# Mutating an antibody Fv against fumarylacetoacetase

An aspartate in a loop stood out at this site on a metazoan fumarylacetoacetase, offering both its charged side chain and its backbone to an antibody Fv. Nearby lay a hydrophobic patch of proline, isoleucine and leucine, and a largely polar helix face.

Target sequence: MSFISIPKNCHFSYQNLPYGIFCSPNNLKPRPGVAIGNHVLDLSVIKHLFQGPLMKNVQDVFSEETLNRFMSLGKDCWHEARKTLKSLLSADNPILRDDVTLRSKAFVPLDTVTMHLPAKLVYK

Starting Fv: VH: QVQLQQSGPELEKPGASVKISCKASGYDIDDVFINWVKQSHGKSLEWIGLISLFLSLTSYNQKFRGKATLTVDKSSSTAYMDLLSLTSEDSAVYFCARSGYIKKRDYYWGSGTPVTVSS VL: DIELTQSPAIMSASPGEKVTMTCSASSSVSYVHWYQQKSGTSPKRWIYDTSNLDSGVPGRFSGSGSGNSYSLTISSVEAEDDATYYCQQVYHSPRTFGSGTKVEIK

Structure prediction before any mutation:
């Protein structure tokens, strides 16, 4: 369960967390995000939180305008990134939940953005 | 019952520092948190903060910022709490406790580390 | 900080009696956990998410509540239930514990 409210029958559940590329009214730079509930989690804003042993040296993949380099890192990196996201989005994890400043920057309303999901990205 | 292994009792003078260890067993597929809890005078339980075992990211109770510093050694799965500038009010039993976001997983408390600060 | 007020602070019961203790939160907390602590030992998680018994917890224990009002009930106390029981909220930071209810079995 996540601290982000997820509407009933929403495709972007805590168990799904699809990656995409989005831009927003306040920042037109395309950048990686994750859809959750009615929001996009801006990965460029929280890239410094990816402190696992595989991702901590390649956090800048989340500053790019495509997901190409992230996808080239392979499944072990994808699984670690997912583990990190599941931890950070958990309802009981205060680290991101209670960081008011970071949270306000990181979560963008989905209805205000243009978001494109990769055709081939597969979650496990 | 299974317990987290904590370092032994500490006797210190005011102004000193102490470092308490808490060894977690096993490695979960999902992240887990090591919480630190102070129990004063037999009854009060105060949450000090937690550290993510996997990410080493922390969250502190505001009351303990500047008093407690939480760290982890991932290679040994050992969490540490440093208590700084000890006063008699820091005399307590300090527990570590494993928690996670998969609530059916086993939750364990450490055996506790008594800290006594005497003038 | 969310204050959790437990009542009563101390109670006595004879074996076989039903006891109920309460945990009142200063704001809504969605759910609470309960811990049992016997003298000289570490707390143990007893009930999680308000009503789920942890592994090995006897069926005579139950938990209920919502919002800012929660309770733990022992349907028929036994001597081994002599302990202090704490509620905890983790929904708001900092995580907080109640002041405890000490149950003494006569």
């Amino acid at each position: 369960m996540s601290f982000i409210s997820i509407p009933k029958n929403c495709h972007f559940s805590y168990q799904n967390l699809p990656y995409g590329i989005f831009c927003s009214p306040n920042n037109l730079k395309p950048r990686p995000g994750v859809a959750i509930g009615n929001h996009v989690l801006d990965l460029s804003v929280i890239k410094h939180l990816f402190q696992g042993p595989l991702m901590k040296n390649v956090q800048d993949v989340f500053s790019e305008e495509t997901l190409n380099r992230f996808m080239s890192l392979g499944k072990d990196c994808w699984h670690e990134a997912r583990k990190t996201l599941k931890s950070l989005l958990s309802a009981d994890n205060p680290i991101l939940r209670d960081d008011v400043t970071l949270r306000s920057k990181a979560f963008v309303p989905l209805d205000t953005v243009t978001m494109h999901l990769p055709a081939k990205l597969v979650y496990k | 019952q299974v317990q987290l292994q904590q370092s032994g009792p500490e006797l210190e003078k005011p102004g000193a520092s102490v470092k308490i260890s808490c060894k977690a067993s096993g490695y979960d597929i999902d992240d887990v948190f090591i919480n630190w809890v102070k129990q004063s005078h037999g009854k009060s339980l105060e949450w000090i903060g937690l550290i993510s075992l996997f990410l080493s990211l922390t969250s502190y109770n505001q009351k303990f910022r500047g008093k407690a510093t939480l760290t982890v050694d991932k290679s040994s799965s050992t969490a540490y709490m440093d208590l700084l500038s000890l006063t008699s009010e820091d005399s307590a039993v300090y527990f570590c406790a494993r928690s996670g976001y998969i609530k059916k997983r086993d939750y364990y408390w450490g055996s506790g580390t008594p800290v006594t600060v005497s003038s | 900080d969310i204050e959790l007020t437990q009542s009563p602070a101390i109670m006595s019961a004879s074996p076989g009696e039903k006891v109920t203790m309460t945990c009142s939160a200063s704001s809504s907390v969605s759910y609470v956990h309960w811990y049992q602590q016997k003298s000289g030992t570490s707390p143990k998680r007893w009930i999680y998410d308000t009503s789920n018994l942890d592994s090995g917890v006897p069926g005579r224990f139950s938990g209920s509540g919502s919002g800012n009002s929660y309770s733990l009930t022992i349907s028929s106390v036994e001597a081994e239930d002599d302990a202090t029981y704490y509620c905890q909220q983790v929904y708001h930071s900092p995580r907080t514990f109640g002041s405890g209810t000490k149950v003494e079995i006569k």

Nothing was measured in a lab, so every structure was computed and every effect was called from a prediction of the interface. Numbering runs sequentially along each chain, and each trial was built on and compared with the incumbent, the best design so far.

At the start, light-chain Tyr31 and Arg95 hydrogen-bonded to that aspartate, target Asp92, and CDR-L3 also reached target Arg97 and Asp98. CDR-H2 covered target Leu49, Pro94 and Ile95, while CDR-H1 and CDR-H3 met the helix around target Ser87.

## Trial 1: heavy-chain Lys30 and Ile57

According to the structural model, lysine in place of heavy-chain Asp30, with isoleucine in place of heavy-chain Leu57, sharply decreased binding. Asp30 in CDR-H1 had grazed target Lys83, and Leu57 in CDR-H2 had rested against target Leu49 and Ile95. The variant could not be placed reliably, so its new contacts were unknown. Repulsion between lysines or a poorly fitting beta-branched side chain could each have contributed.

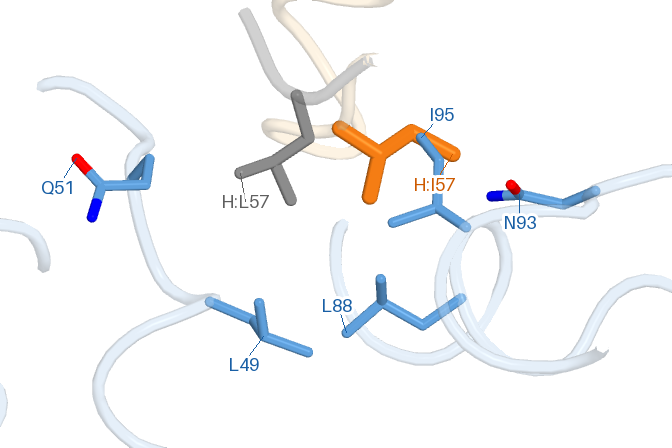
Isoleucine (orange) in place of heavy-chain Leu57 (gray), laid onto the incumbent's pose, with target residues including Leu49 and Ile95 in blue. Only one of the repeated predictions is pictured each time, with dashes for its possible hydrogen bonds; only those that persist from model to model count as bonds in the text.

## Trial 2: heavy-chain Asn50 and light-chain Leu95

The variant with asparagine in place of heavy-chain Leu50 and leucine in place of light-chain Arg95 was predicted to be a far weaker binder than the incumbent. Leu50 had covered target Pro94 and Ile95, and Arg95 had bonded to the backbone of target Asp92. No dependable pose emerged, but both mutations looked mismatched: one put a polar amide on a greasy surface, and the other removed a hydrogen-bond donor.

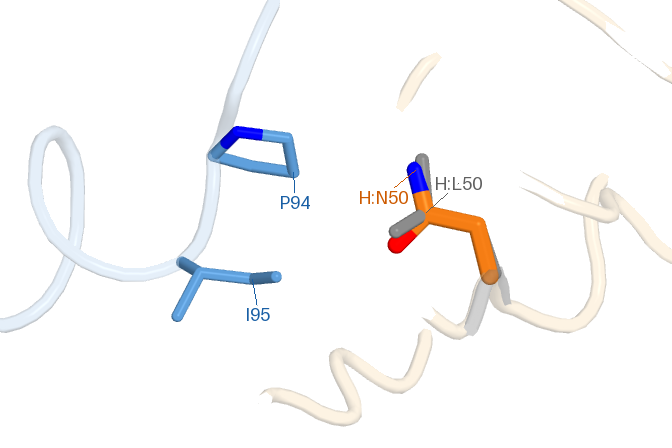
Asparagine in place of heavy-chain Leu50, overlaid on the incumbent's pose beside target Pro94 and Ile95.

## Trial 3: heavy-chain Tyr30 and light-chain Lys31

Tyrosine in place of heavy-chain Asp30, with lysine in place of light-chain Tyr31, was predicted to be strongly affinity-lowering. Asp30 had lightly touched target Lys83, and Tyr31 in CDR-L1 had hydrogen-bonded to target Asp92. Lysine might seem a natural partner for aspartate, but it lacks the rigid ring that positions tyrosine's hydroxyl. With the new pose uncertain, that explanation could not be separated from the loss of Asp30.

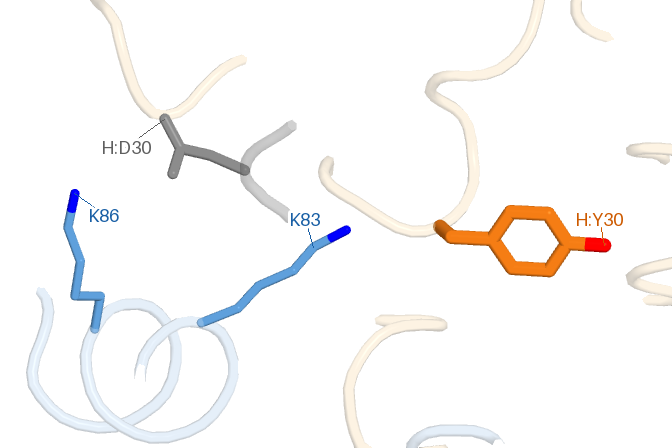
Tyrosine in place of heavy-chain Asp30, overlaid near target Lys83 and Lys86.

## Trial 4: heavy-chain Phe29, Val99 and Phe101

In the model, three heavy-chain mutations, phenylalanine in place of Ile29, valine in place of Ser99 and phenylalanine in place of Tyr101, greatly decreased binding. Ile29 had made a backbone hydrogen bond with target Lys83. In CDR-H3, Tyr101 had lain along target Lys86, Ser87 and Ser90, while Ser99 had no steady partner. The new contacts were unresolved. The lost hydroxyl may have suited that polar surface, or the added bulk elsewhere may have reshaped the loops.

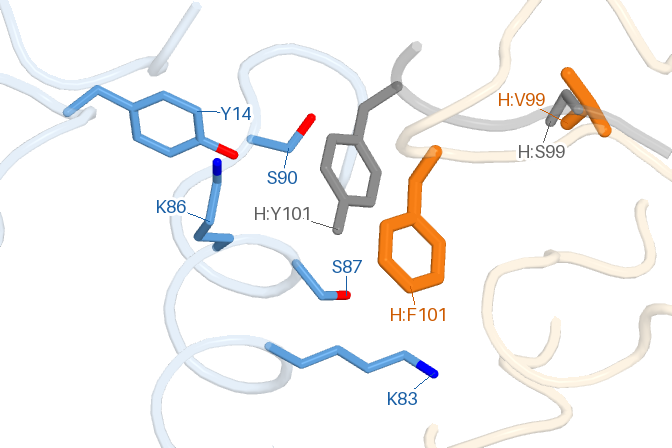
Phenylalanine in place of heavy-chain Tyr101 and valine in place of heavy-chain Ser99, with target Lys86, Ser87 and Ser90.

## Trial 5: heavy-chain Phe101 and light-chain Leu95

With phenylalanine in place of heavy-chain Tyr101 and leucine in place of light-chain Arg95, the Fv was expected to be a much weaker binder. The pair removed a hydroxyl from the ring beside target Ser87 and the guanidinium beside target Asp92, and gave no trustworthy pose. Both mutations had now appeared in two poor variants, but neither had been tested alone.

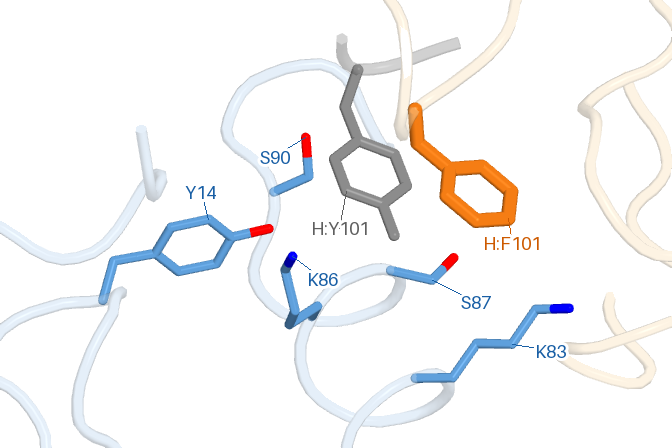
Phenylalanine in place of heavy-chain Tyr101, overlaid beside target Lys86, Ser87 and Ser90.

## Trial 6: heavy-chain Met58, light-chain Trp91 and Asn95

Methionine in place of heavy-chain Thr58, tryptophan in place of light-chain Tyr91 and asparagine in place of light-chain Arg95 were together computed to be severely affinity-lowering. Thr58 had only brushed target Ile95, and Tyr91 had made a backbone hydrogen bond with target Arg97. Asparagine can donate hydrogen bonds, but may have been too short to reach target Asp92 as arginine had. The variant's placement was too uncertain to check.

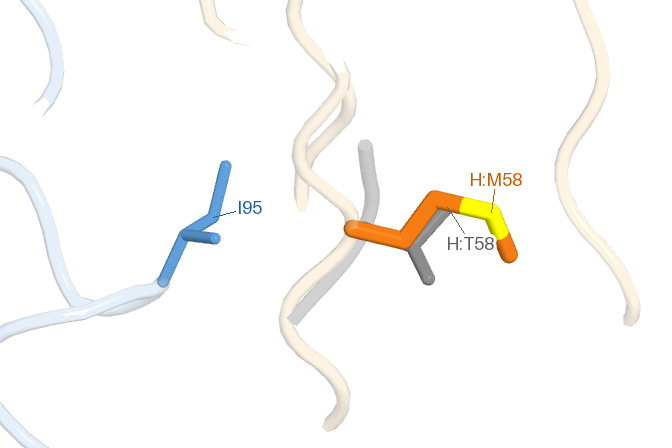
Methionine in place of heavy-chain Thr58, overlaid near target Ile95.

## Trial 7: heavy-chain Phe59, light-chain Asn31 and Trp92

Phenylalanine in place of heavy-chain Ser59, asparagine in place of light-chain Tyr31 and tryptophan in place of light-chain His92 steeply decreased modelled binding. Ser59 had sat against target Pro94, Tyr31 had bonded to target Asp92, and His92 had skimmed target Arg97. No clear binding mode remained. The larger rings may have crowded the interface, and asparagine may have lacked tyrosine's reach.

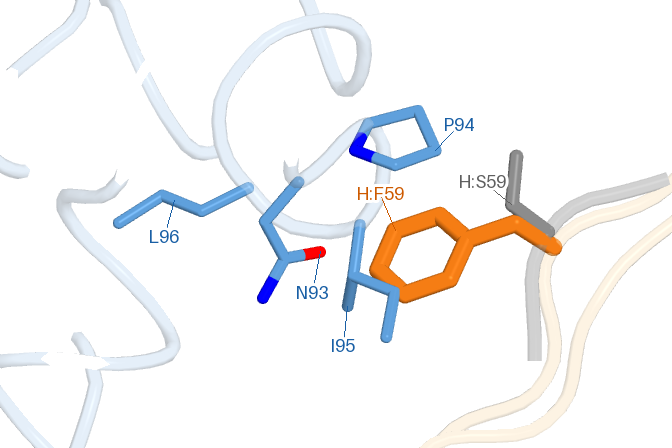
Phenylalanine in place of heavy-chain Ser59, overlaid beside target Pro94 and Ile95.

## Trial 8: heavy-chain Asn28, Leu54 and Phe57

This heavy-chain variant had asparagine in place of Asp28, leucine in place of Phe54 and phenylalanine in place of Leu57. It was predicted to be by far the weaker binder. Asp28 had grazed target Lys83, Phe54 had spread across target Gly52, Pro53, Glu80 and Lys83, and Leu57 had met target Leu49 and Ile95. The swap preserved the composition of CDR-H2, so shape may have mattered beyond greasiness, although the uncertain pose and the lost charge left that open.

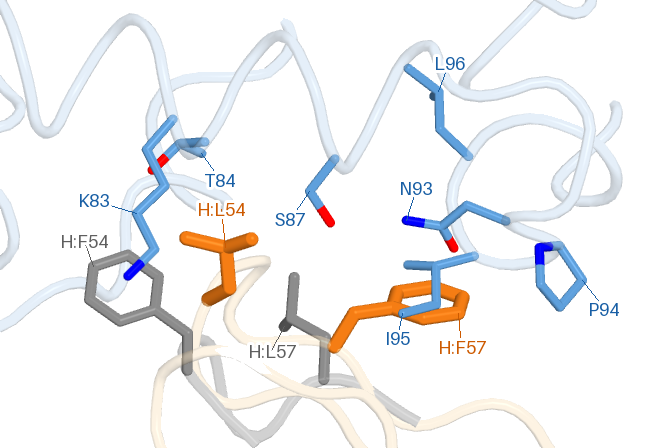
Leucine in place of heavy-chain Phe54 and phenylalanine in place of heavy-chain Leu57, overlaid near target Lys83, Thr84 and Ile95.

## Trial 9: heavy-chain Val55 and Val58

Valine in place of both heavy-chain Leu55 and Thr58 was modelled as strongly affinity-lowering. Leu55 had leaned on target Gln51 and Thr84, whereas Thr58 had hardly met target Ile95. Neither valine could be located with confidence. Shortening Leu55 plausibly cost packing, though the threonine hydroxyl might also have supported the loop.

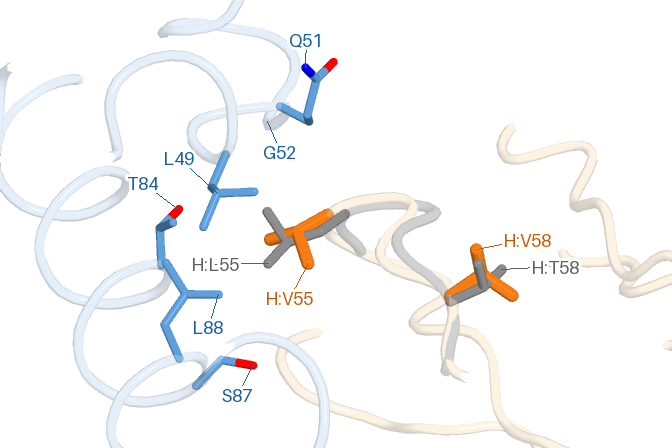
Valine in place of heavy-chain Leu55 and Thr58, overlaid near target Leu49, Gln51 and Thr84.

## Trial 10: heavy-chain Arg104, light-chain Ile90 and Ser92

According to the structural model, arginine in place of heavy-chain Lys104, isoleucine in place of light-chain Val90 and serine in place of light-chain His92 increased binding. This variant replaced the starting design as the incumbent.

Lys104 in CDR-H3 had made no steady contact, but Arg104 formed a salt bridge with target Asp92, while heavy-chain Lys103 gave up its own. Ile90 kept valine's backbone hydrogen bond with target Arg97 and also pressed against Asp92. Ser92 brushed target Arg97, as histidine had, and now target Asp98 too, with which light-chain Ser93 gained a backbone hydrogen bond. Arginine's flat guanidinium pairs well with a carboxylate, and isoleucine adds a carbon for packing, so a snugger fit around Asp92 was a reasonable explanation. The credit belonged to the set.

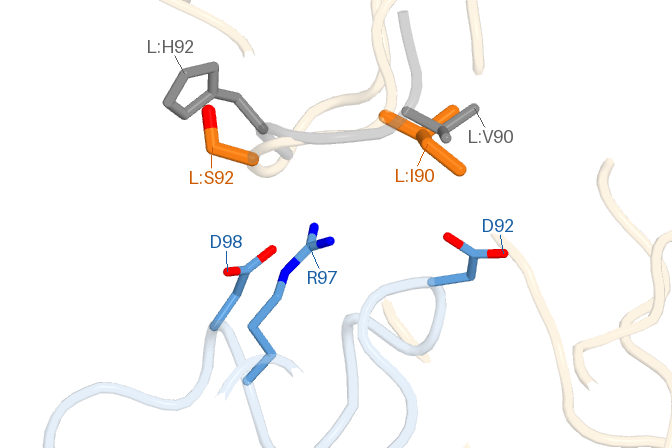
Isoleucine in place of light-chain Val90 and serine in place of light-chain His92, with target Asp92, Arg97 and Asp98.

## Trial 11: heavy-chain Ile57 and Ile59

A variant with isoleucine in place of both heavy-chain Leu57 and Ser59 was built from the new incumbent, and was predicted to be a far weaker binder. Leu57 had contacted target Leu49 and Ile95, and Ser59 had by now settled against target Pro94 and Ile95. The variant found no reliable pose. As in earlier trials, altered shape at position 57 or extra bulk at 59 may have spoiled a close fit.

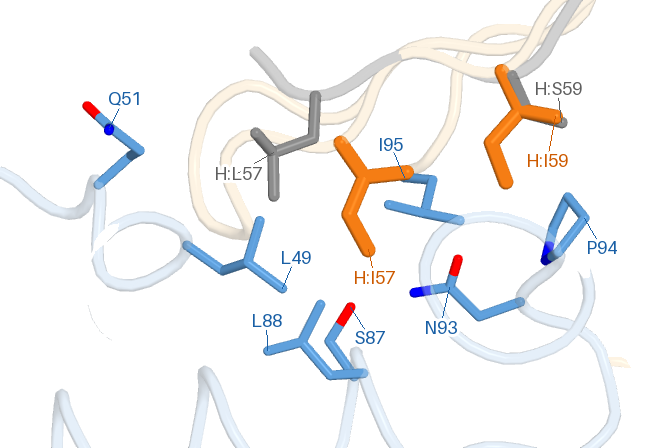
Isoleucine in place of heavy-chain Leu57 and Ser59, overlaid beside target Leu49, Pro94 and Ile95.

## Trial 12: heavy-chain Trp58 and light-chain Ala95

Tryptophan in place of heavy-chain Thr58, with alanine in place of light-chain Arg95, was computed to be sharply affinity-lowering. The new contacts were unclear, but a methyl group could not replace arginine's bond to the backbone of target Asp92. Leucine, asparagine and alanine there had all accompanied large losses, which suggested that arginine mattered. A bulky indole where threonine had grazed target Ile95 remained another suspect.

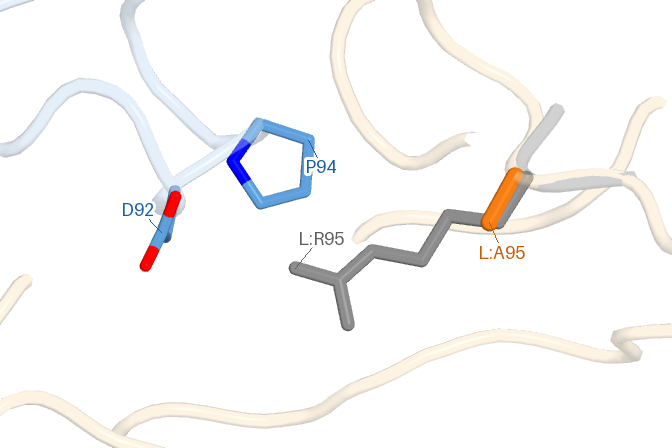
Alanine in place of light-chain Arg95, overlaid near target Asp92 and Pro94.

## Trial 13: heavy-chain Tyr31 and Ser58

In the model, tyrosine in place of heavy-chain Asp31, with serine in place of heavy-chain Thr58, greatly decreased binding. Asp31 had nestled against target Ser87 and hydrogen-bonded to it, and a large ring may not have fitted there. Without a dependable pose, Thr58 could not be dismissed: despite its faint contact with target Ile95, every variant replacing it had fared badly.

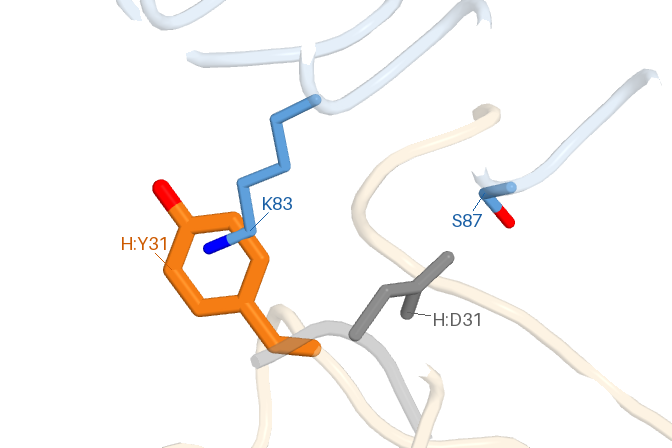
Tyrosine in place of heavy-chain Asp31, overlaid beside target Lys83 and Ser87.

## Trial 14: heavy-chain Val52 and Glu102

The variant with valine in place of heavy-chain Ser52 and glutamate in place of heavy-chain Ile102 was predicted to be the stronger binder, and became the incumbent. Ser52 in CDR-H2 had scarcely reached target Ile95, whereas Val52 packed against it. Heavy-chain Leu50 let go of Ile95 but stayed on target Pro94. In CDR-H3, Ile102 had lacked a steady partner, and Glu102 just touched target Lys86.

A small hydrophobic side chain probably suited Ile95 better than a hydroxyl did. Glutamate may have added some attraction to the lysine, though no salt bridge appeared, and the two effects were not separated.

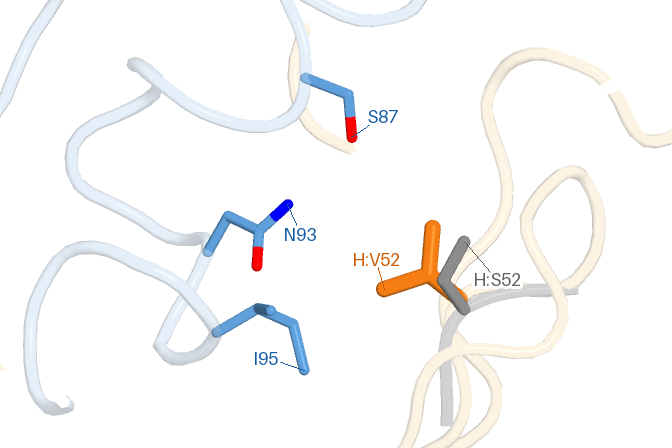
Valine in place of heavy-chain Ser52, with target Ser87, Asn93 and Ile95.

## Trial 15: heavy-chain Arg50 and Ile55, light-chain Pro90

Arginine in place of heavy-chain Leu50, isoleucine in place of heavy-chain Leu55 and proline in place of light-chain Ile90 were predicted to be strongly affinity-lowering together. Leu50 had covered target Pro94, Leu55 had met target Gln51 and Thr84, and Ile90 had engaged target Asp92 and Arg97. No convincing pose survived. A charge on the hydrophobic patch, beta branching at position 55 or proline's constraint on CDR-L3 could each have been responsible.

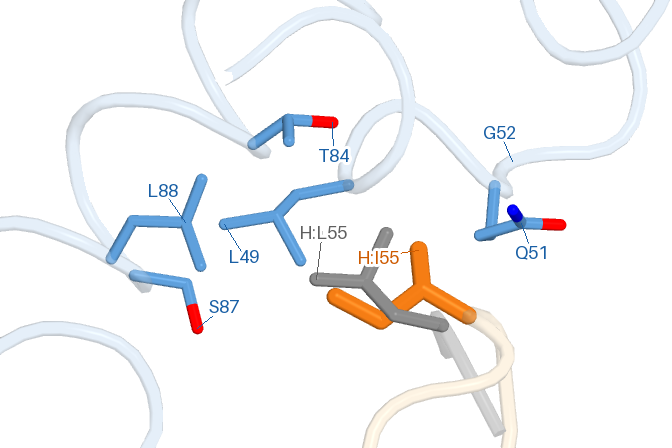
Isoleucine in place of heavy-chain Leu55, overlaid near target Gln51, Gly52 and Thr84.

## The final design and what the target wants

The best design came from trial 14 and carried heavy-chain Val52, Glu102 and Arg104 with light-chain Ile90 and Ser92. It was predicted to bind far better than the start, through a confidently modelled interface in which heavy-chain Asp30 also formed a salt bridge with target Lys83.

Final Fv: VH: QVQLQQSGPELEKPGASVKISCKASGYDIDDVFINWVKQSHGKSLEWIGLIVLFLSLTSYNQKFRGKATLTVDKSSSTAYMDLLSLTSEDSAVYFCARSGYEKRRDYYWGSGTPVTVSS VL: DIELTQSPAIMSASPGEKVTMTCSASSSVSYVHWYQQKSGTSPKRWIYDTSNLDSGVPGRFSGSGSGNSYSLTISSVEAEDDATYYCQQIYSSPRTFGSGTKVEIK

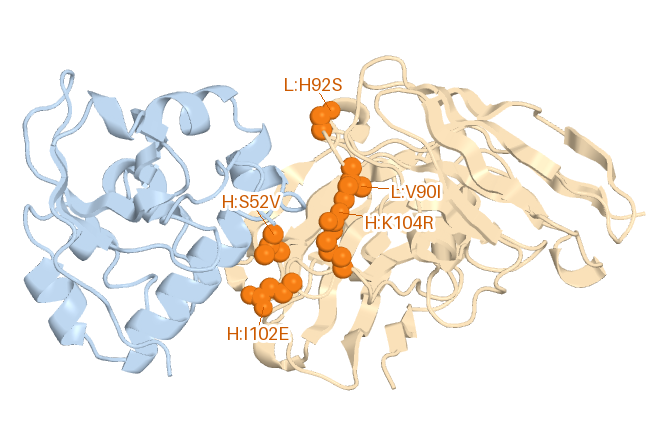
The whole final complex, with the target pale blue, the Fv pale orange and the side chains that differ from the start as orange spheres.

The predictions favored surrounding target Asp92, with a salt bridge from heavy-chain Arg104, hydrogen bonds from light-chain Tyr31 and Arg95, and packing from heavy-chain Phe33 and light-chain Ile90. Alongside, light-chain Ile90 and Tyr91 held target Arg97 through backbone hydrogen bonds, and light-chain Ser93 held target Asp98.

Over target Leu49, Pro94 and Ile95, they favored aliphatic heavy-chain Leu50, Val52 and Leu57 beside a small Ser59. Along the helix and the neighboring loop, they favored heavy-chain rings at Phe54 and Tyr101, leucine at 55 and an acid at 30.

Mutations always came in groups, so the warnings were tentative for any single position. In the heavy chain, the predictions went against polar or charged residues at 50, beta branching at 55 or 57, bulk at 31 or 59, and replacing Asp30, Thr58 or Tyr101. In the light chain, they went against proline at 90 and giving up Tyr31 or Arg95.